# Reading a nanobody interface on a Nocardia PqqD family chaperone, swap by swap

The starting design is a 125-residue nanobody that lays its CDR3 loop along a strand of the target and against the neighboring helices. That target is a lasso peptide biosynthesis PqqD family chaperone from Nocardia.

Target sequence: MDTTTPRPGLSFVRTEYGGVVLDLKQGEYWRLNPVGAEVFASLLAGDAADPVAAVLDRFDVDAVTAQRDVAELVSHLRAVGLVPS

Starting nanobody: EVQLVESGGGVVQPGGSLRLSCAASGFTISSYPLYWYRQAAGIERELIAAISSLGETFYVDSVKGRFTISRDNSENTMYLQMNSLRAEDTGLYYCARANIDSKFLFPLSESNYSWGQGTLVTVSS

Structure prediction before any mutation:
């Protein structure tokens, strides 16, 4: 199992300023800023995904920062149950 | 233990001002997004203002230009300055902290927040 793939049963909607994740199973709603939305969209794409590369391609950040930000976001997504532990 | 304690509510005439305080303990306020909500009788709490961990502010249209959210990190206290108060501003005012400290992911559901007990604001002539 890919431990960074978002849990089944989520809906992701892009917005003008990022995105919204609806967790209908738990009745929860989450907002993502622009960077977060790109990472989440990349995680949804599965095995071919490289969320660090997606951030580097879309935003003016260095590789160390992008790696740290992706790891931090994945950690938070796991903490709230959007990505399986 | 995370605690939020609101104060500064009271009775004020239309056009008046109040400053609400939200004293925090158990966490550093500059590390979390913070929010002000209000609840009028018989309706759900509504978000009215927010301040990010970076100090960026957000206001709903009904309070924009009249209310100002701020914080004093040395006192670990958030404030809501309310000017030009109207009768429709009457309600119980809550401060809230998001339960996750993330630069990218933000809760929208109330169950992911820590809440204070509220402070009552009454605007009447």
């Amino acid at each position: 199992m890919d431990t960074t793939t978002p849990r089944p049963g989520l809906s992701f909607v892009r917005t003008e300023y990022g995105g919204v994740v609806l967790d209908l199973k738990q009745g929860e709603y989450w907002r993502l800023n622009p960077v977060g939305a790109e990472v989440f969209a990349s995680l949804l794409a599965g095995d071919a995904a490289d969320p660090v590369a997606a951030v580097l391609d879309r935003f003016d950040v260095d590789a160390v920062t992008a790696q740290r930000d992706v790891a931090e976001l994945v950690s938070h997504l796991r903490a709230v149950g959007l990505v399986p532990s | 233990e995370v605690q939020l304690v609101e104060s500064g509510g009271g009775v004020v005439q239309p056009g008046g001002s109040l400053r609400l305080s939200c004293a925090a303990s158990g966490f550093t306020i500059s590390s979390y997004p913070l929010y002000w909500y209000r609840q009028a009788a018989g309706i759900e709490r509504e978000l009215i203002a927010a301040i990010s961990s970076l100090g960026e502010t957000f206001y709903v249209d009904s309070v924009k230009g009249r209310f100002t959210i701020s914080r004093d990190n040395s006192e670990n206290t958030m404030y809501l300055q309310m000017n030009s108060l109207r009768a429709e501003d009457t309600g119980l005012y809550y401060c809230a902290r998001a339960n996750i400290d993330s630069k990218f992911l933000f809760p929208l559901s109330e169950s992911n927040y820590s809440w204070g007990q509220g402070t009552l604001v009454t605007v009447s002539s």

All structures and binding outcomes here are computational estimates, and none has been measured. Numbering runs sequentially along each chain, without an antibody scheme.

Binder F104, F106 and L108 make backbone-to-backbone hydrogen bonds with target N33, R31 and Y29, much like an added strand in a sheet. Between them, binder L105 nestles among target W30, L32, H76 and L77, and binder P107 rests on W30. On one flank, binder I100 and S102 meet target H76, while binder K103 forms a salt bridge with target D69. On the other, binder S109, S111 and N112 hydrogen bond to target E28.

Every swap is on the binder. Each candidate is built from, and compared with, the best design so far, which I call the parent sequence.

## 1. L108F

L108 pairs its backbone with target Y29 and lays its side chain against Y29, W30 and R31. The predicted effect of L108F on binding is detrimental, so leucine stays. The candidate has no reliable pose to inspect, but the larger, stiffer side chain may be hard to accommodate in this version of the loop.

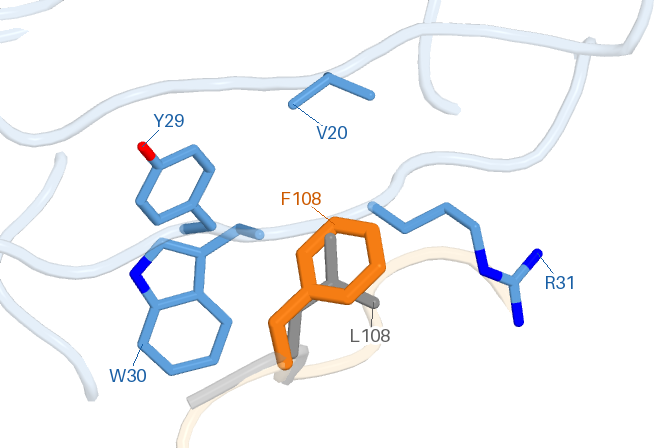
L108F beside target V20, Y29, W30 and R31, with the old side chain in gray, the new one in orange and target residues in blue. Here and below, any dashes link polar atoms that lie close in one sampled model; the description keeps to bonds found in a majority of the models.

## 2. P107L

P107 sits against the indole of target W30. The P107L variant is predicted to bind the target worse and is dropped. Its placement is uncertain. Since leucine is also nonpolar, my guess is that proline's compact ring or its restraint on the backbone matters here.

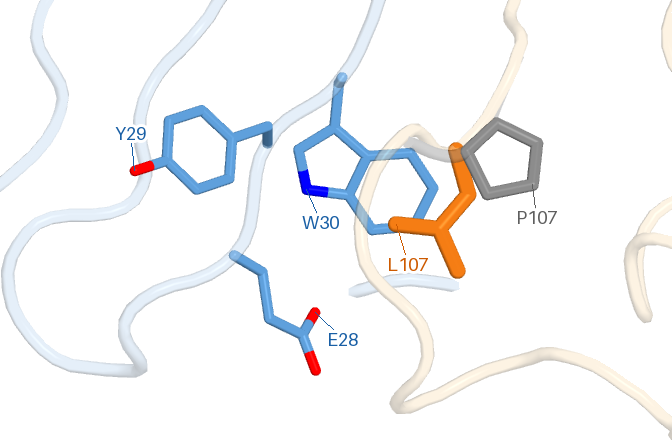
P107L with target E28, Y29 and W30.

## 3. N112L

N112 hydrogen bonds to target E28 and touches W30. Relative to the parent sequence, N112L is expected to bind far better, and it is carried forward.

Leucine gives up the hydrogen bond but lies against both E28 and W30, while binder F104 picks up contact with target E72. In this arrangement of the loop, covering the tryptophan with a nonpolar group is plausibly worth more than a hydrogen bond that water can also supply.

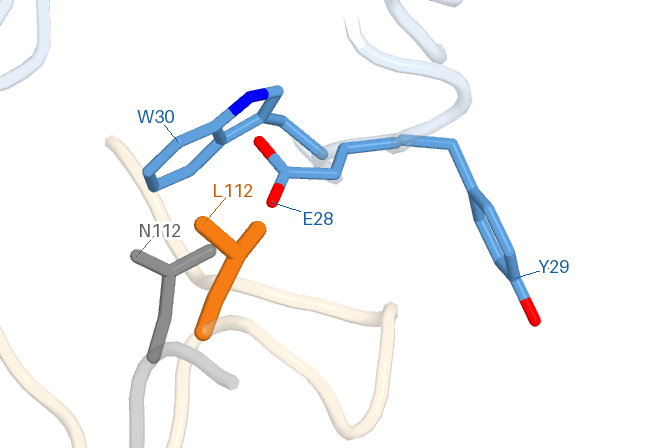
N112L with target E28, Y29 and W30.

## 4. I100A/F104I/L108K/S109G

I100 leans on target H76 and V80, and F104 on V35, D69, E72 and L73. L108 covers target Y29 through R31, and S109 touches E28 and hydrogen bonds to the Y29 backbone. The computed effect of these swaps is strongly detrimental, and none is kept.

No dependable pose emerges. Shrinking two hydrophobic side chains, charging another and loosening the backbone with glycine could all contribute, but their effects cannot be separated.

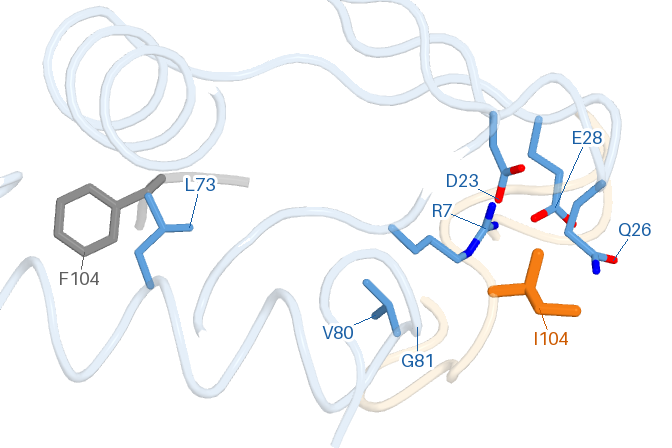
F104I, overlaid on the parent's pose, with target residues including E28, L73 and V80.

## 5. L108F

This swap now comes with leucine at 112, in a parent where L108 still contacts target Y29, W30 and R31. The L108F variant is modelled as binding far worse, so the parent sequence stands. It cannot be placed with confidence, and N112L apparently does nothing to help the ring fit.

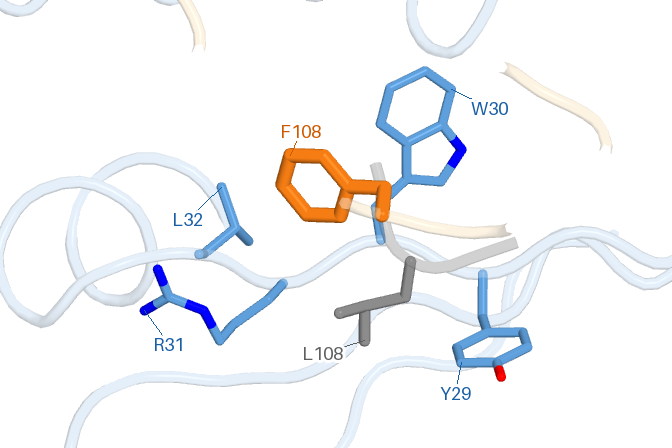
L108F, overlaid on the parent's pose, with target Y29, W30, R31 and L32.

## 6. I100Q

I100 rests on target H76 and V80, a turn apart on the same helix. Against the parent sequence, I100Q is predicted to bind far worse, and isoleucine remains. There are no trustworthy new contacts to read, but a flexible polar amide is probably a poor partner for the methyl groups of V80.

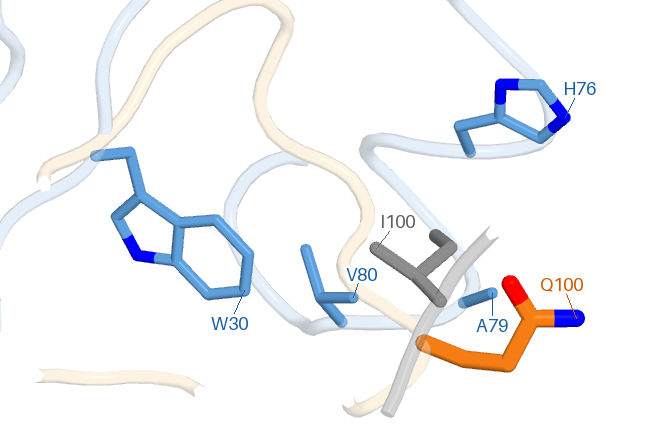
I100Q, overlaid on the parent's pose, with target W30, H76, A79 and V80.

## 7. D101T

D101 only grazes target H76. The modelled effect of D101T is severely detrimental, and the swap is discarded.

The pose is unresolved, and so faint an original contact does not explain the loss. One possibility is that beta-branched threonine favors a backbone shape that misplaces its neighbors.

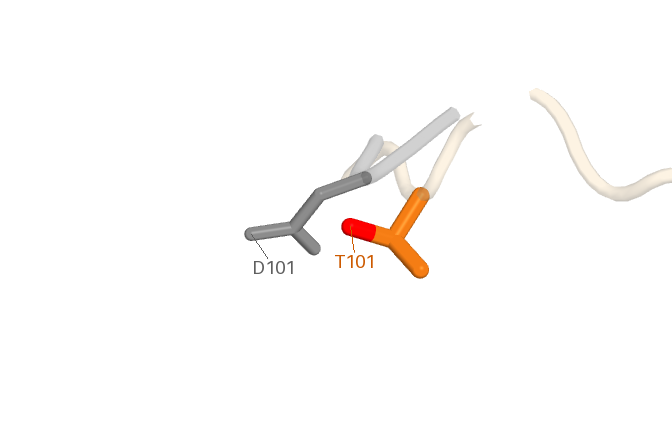
D101T, with no target residue close enough to be drawn.

## 8. K103R/L105Y/F106E/P107Q

K103 makes a backbone hydrogen bond to target N33 and, in this parent, a salt bridge with E72. L105 sits among target W30, L32, H76, L77 and L82, while F106 pairs with and leans on R31, and P107 meets W30. This variant is expected to bind the target far worse and is set aside.

It has no well-defined pose. Tyrosine might crowd the hydrophobic site around 105, and glutamine removes proline's restraint, but no single swap can be blamed.

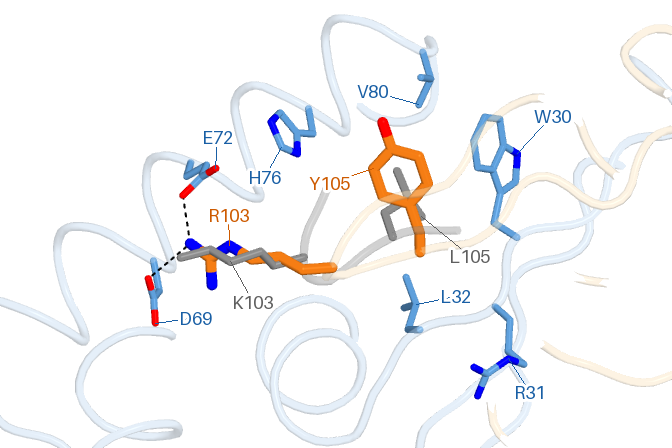
L105Y and K103R with target residues including W30, L32, D69, E72 and H76.

## 9. L105V/F106E/P107N/S109T

L105 reaches between the target's strand and helix, F106 and P107 lie on target R31 and W30, and S109 meets E28 and the Y29 backbone. Relative to the parent sequence, the combination is computed to bind far worse, so nothing changes.

The model cannot settle on a placement. Like the previous candidate, this one strips nonpolar surface from the middle of the loop, a plausible cause. Both contain F106E, but neither tests it alone.

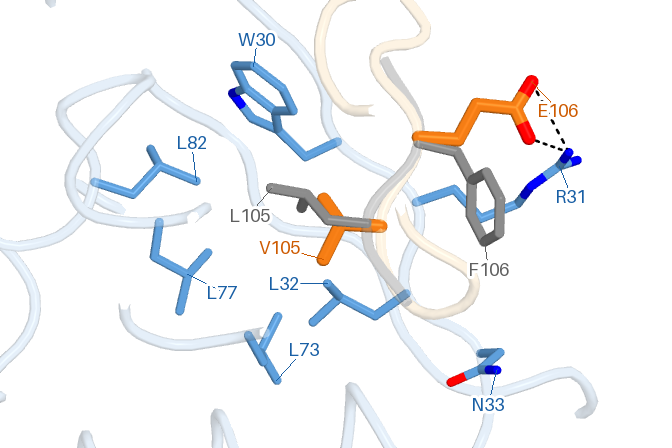
L105V and F106E with target residues including W30, R31, L32, L73 and L77.

## 10. D101P

Here proline replaces the aspartate that brushes target H76. The predicted effect of D101P is favorable, and it joins N112L in the parent sequence.

Proline itself hardly touches H76 either. Elsewhere, binder E56 gains a hydrogen bond to target N33, and F106 also comes against N33. Binder F104 loses contact with target E72, L105 with H76, and S111 no longer hydrogen bonds to E28. Given the opposite result with threonine, I infer that this position works through loop shape, which proline may hold in a useful form.

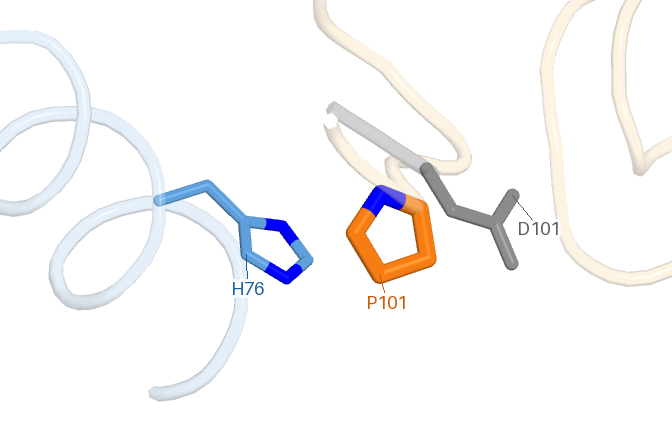
D101P with target H76.

## 11. L108F

The parent now carries P101 and L112, with L108 still lying along target Y29, W30 and R31. The L108F variant is predicted to bind far worse and is not retained. Again no credible pose comes out, suggesting that proline at 101 is not enough to accommodate the ring.

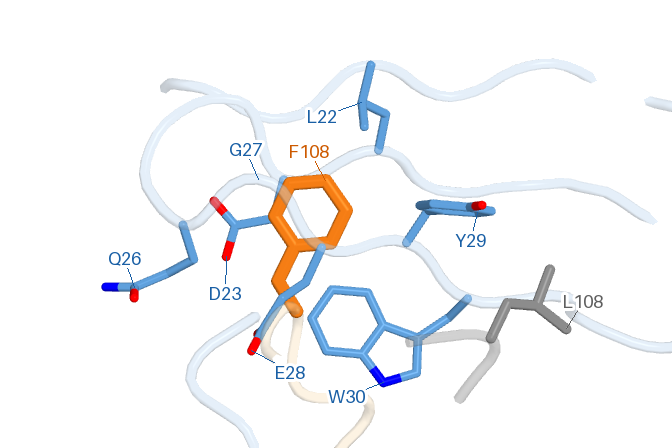
L108F, overlaid on the parent's pose, with target residues including L22, E28, Y29 and W30.

## 12. I100N

I100 continues to span target H76 and V80. Compared with the parent sequence, I100N is expected to bind worse, so isoleucine stays.

Asparagine keeps the H76 contact but loses V80. Binder S102 also slips off H76, and K103 loses a salt bridge with target D69. Together with I100Q, this suggests that the helix face prefers a hydrophobic partner to an amide of either length.

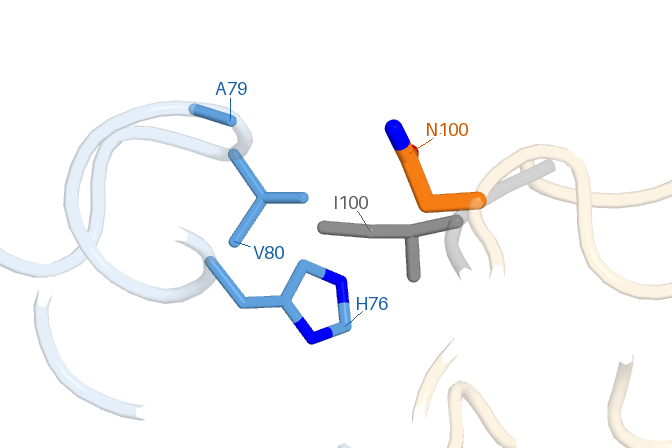
I100N with target H76, A79 and V80.

## 13. L108D

The leucine lying against target Y29, W30 and R31 becomes an acid. The computed effect of L108D is strongly detrimental, and the parent sequence is unchanged.

Aspartate preserves the backbone bond to Y29, touches Y29 and R31, and even forms a salt bridge with R31. Its W30 contact is gone, while binder L105 regains target H76. The likely lesson is that a salt bridge need not repay the cost of pulling a carboxylate out of water and setting it beside an aromatic ring.

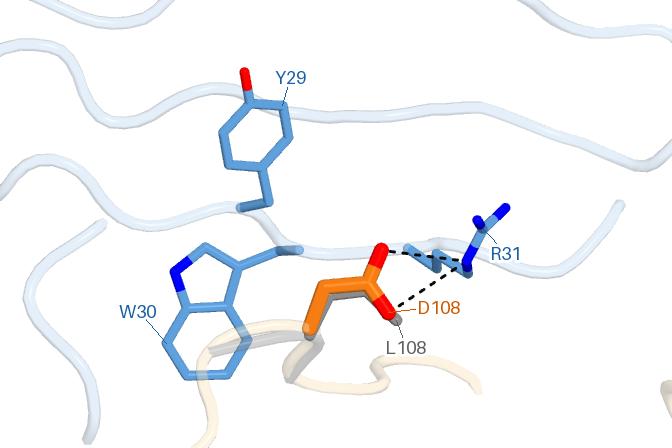
L108D with target Y29, W30 and R31.

## 14. L108G

This swap removes the side chain that covers target Y29, W30 and R31 altogether. The L108G variant is modelled as binding worse, and leucine is kept.

Glycine still hydrogen bonds to Y29 through its backbone, but the side-chain packing disappears. Binder S109 trades packing against target E28 for a hydrogen bond, and L105 regains H76. The penalty is smaller than with aspartate, so an empty site seems less costly here than a negative charge.

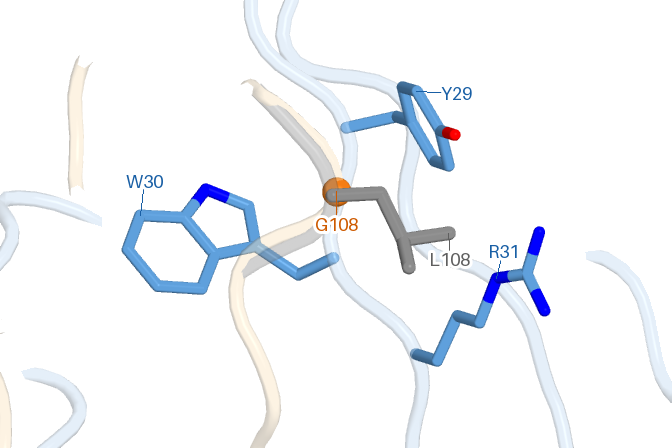
L108G with target Y29, W30 and R31.

## 15. F106M

F106 pairs its backbone with target R31 and rests against R31 and N33. Relative to the parent sequence, F106M is predicted to bind better, and it is carried forward with D101P and N112L.

Methionine keeps the backbone bond but neither packing contact, and binder E56 loses its hydrogen bond to target N33. The contacts therefore do not explain the gain. A slimmer, more flexible side chain may simply let the strands pair with less strain.

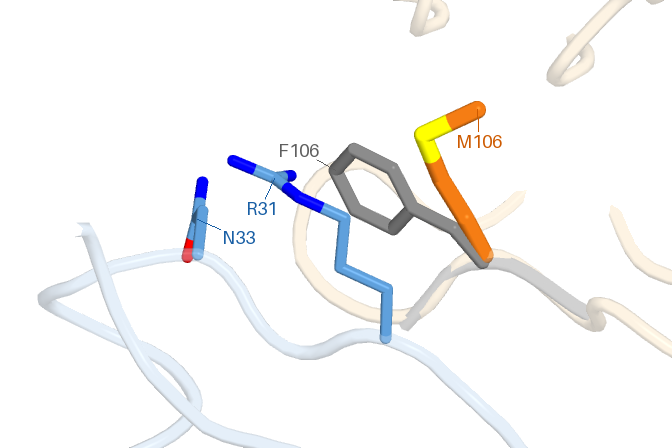
F106M with target R31 and N33.

## 16. S53V/L108F/E110K/L112N

Binder S53, in CDR2, and E110 have no persistent contact with the target. L108 lies on target Y29, W30 and R31, and L112 on E28 and W30. The predicted effect of the combination is favorable, and all four swaps enter the parent sequence.

F108 keeps the backbone bond to Y29 and packs against Y29 and R31. The restored N112 now touches target V80, a different partner from those it had at the start, while V53 and K110 make no lasting contact. Binder P101 settles against target H76, and L105 adds L73 and H76. In exchange, K103 loses its salt bridges to target D69 and E72, and S109 loses its bond to the Y29 backbone.

The loop appears to have reseated against the helix. That might explain why L108F, unfavorable alone in earlier parents, is tolerated now, though the inherited M106 could also matter. No individual swap can take the credit.

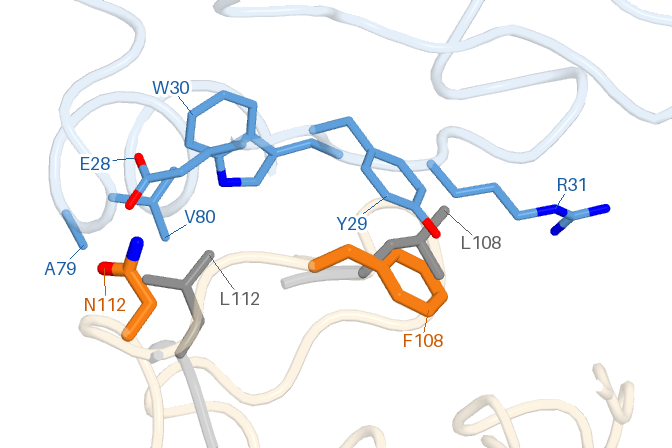
L108F and L112N with target E28, Y29, W30, R31, A79 and V80.

## 17. N112F

N112 now rests against target V80. The N112F variant is expected to bind the target about as well, so the parent sequence keeps asparagine.

Phenylalanine also touches V80. Binder K103 recovers its salt bridge with target D69, while L105 loses L73. The earlier benefit of a nonpolar residue at 112 may have depended on facing W30, which neither side chain packs against here.

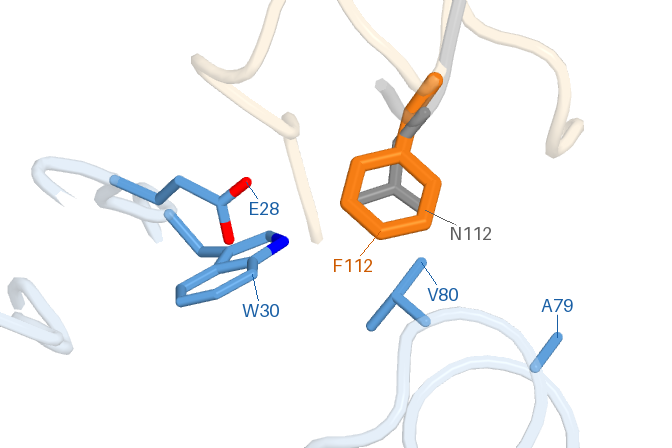
N112F with target E28, W30, A79 and V80.

## 18. I29V/I100L/F104H/N112L

Binder I29, in CDR1, has no consistent target contact. I100 touches target H76 and V80, and N112 touches V80. F104 pairs its backbone with target N33 and packs among N33, V35, D69 and L73. Relative to the parent sequence, this candidate is computed to bind far worse and is dropped.

No reliable pose is available. Placing a more polar histidine by V35 and L73 is a reasonable suspect, but the accompanying swaps prevent a firm assignment.

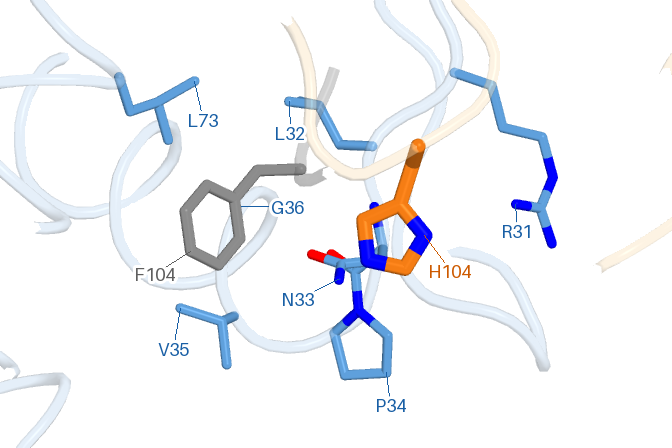
F104H, overlaid on the parent's pose, with target residues including N33, V35 and L73.

## The best design and what this target wants

The best design is candidate 16, which has a confidently modelled interface and is predicted to bind far better than the start. Its net changes are S53V/D101P/F106M/L108F/E110K, with position 112 back at asparagine.

Final sequence: EVQLVESGGGVVQPGGSLRLSCAASGFTISSYPLYWYRQAAGIERELIAAISVLGETFYVDSVKGRFTISRDNSENTMYLQMNSLRAEDTGLYYCARANIPSKFLMPFSKSNYSWGQGTLVTVSS

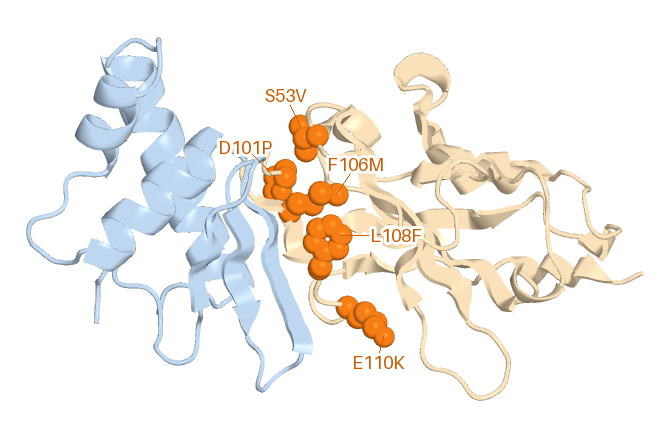
The whole final complex, with the target in pale blue, the binder in pale orange and side chains that differ from the start as orange spheres.

The predictions favor a CDR3 whose backbone at 104, 106 and 108 pairs with target N33, R31 and Y29, surrounded by nonpolar side chains. I100 covers target H76 and V80, F104 lies by V35 and L73, L105 sits among W30, L32, L73, H76 and L77, and P107 rests on W30. The case for F104 and L105 is less direct, because they are only ever swapped alongside other residues.

Proline is favored at 101, probably for loop shape, and methionine over phenylalanine at 106. Position 108 does best with a hydrophobic side chain: leucine, or phenylalanine in the setting of the final design. Position 112 also depends on context, favoring leucine when it faces target W30 and accepting asparagine or phenylalanine beside V80. At the edges of the final interface, binder S109 hydrogen bonds to target E28, while target R31 forms a salt bridge with binder E56 and packs against binder F58.

The predictions argue against amides at 100, threonine at 101, leucine at 107, aspartate or glycine at 108, and replacing several of the loop's central hydrophobic residues at once. Overall, they favor keeping the strand pairing and its nonpolar packing intact, even at the cost of a salt bridge.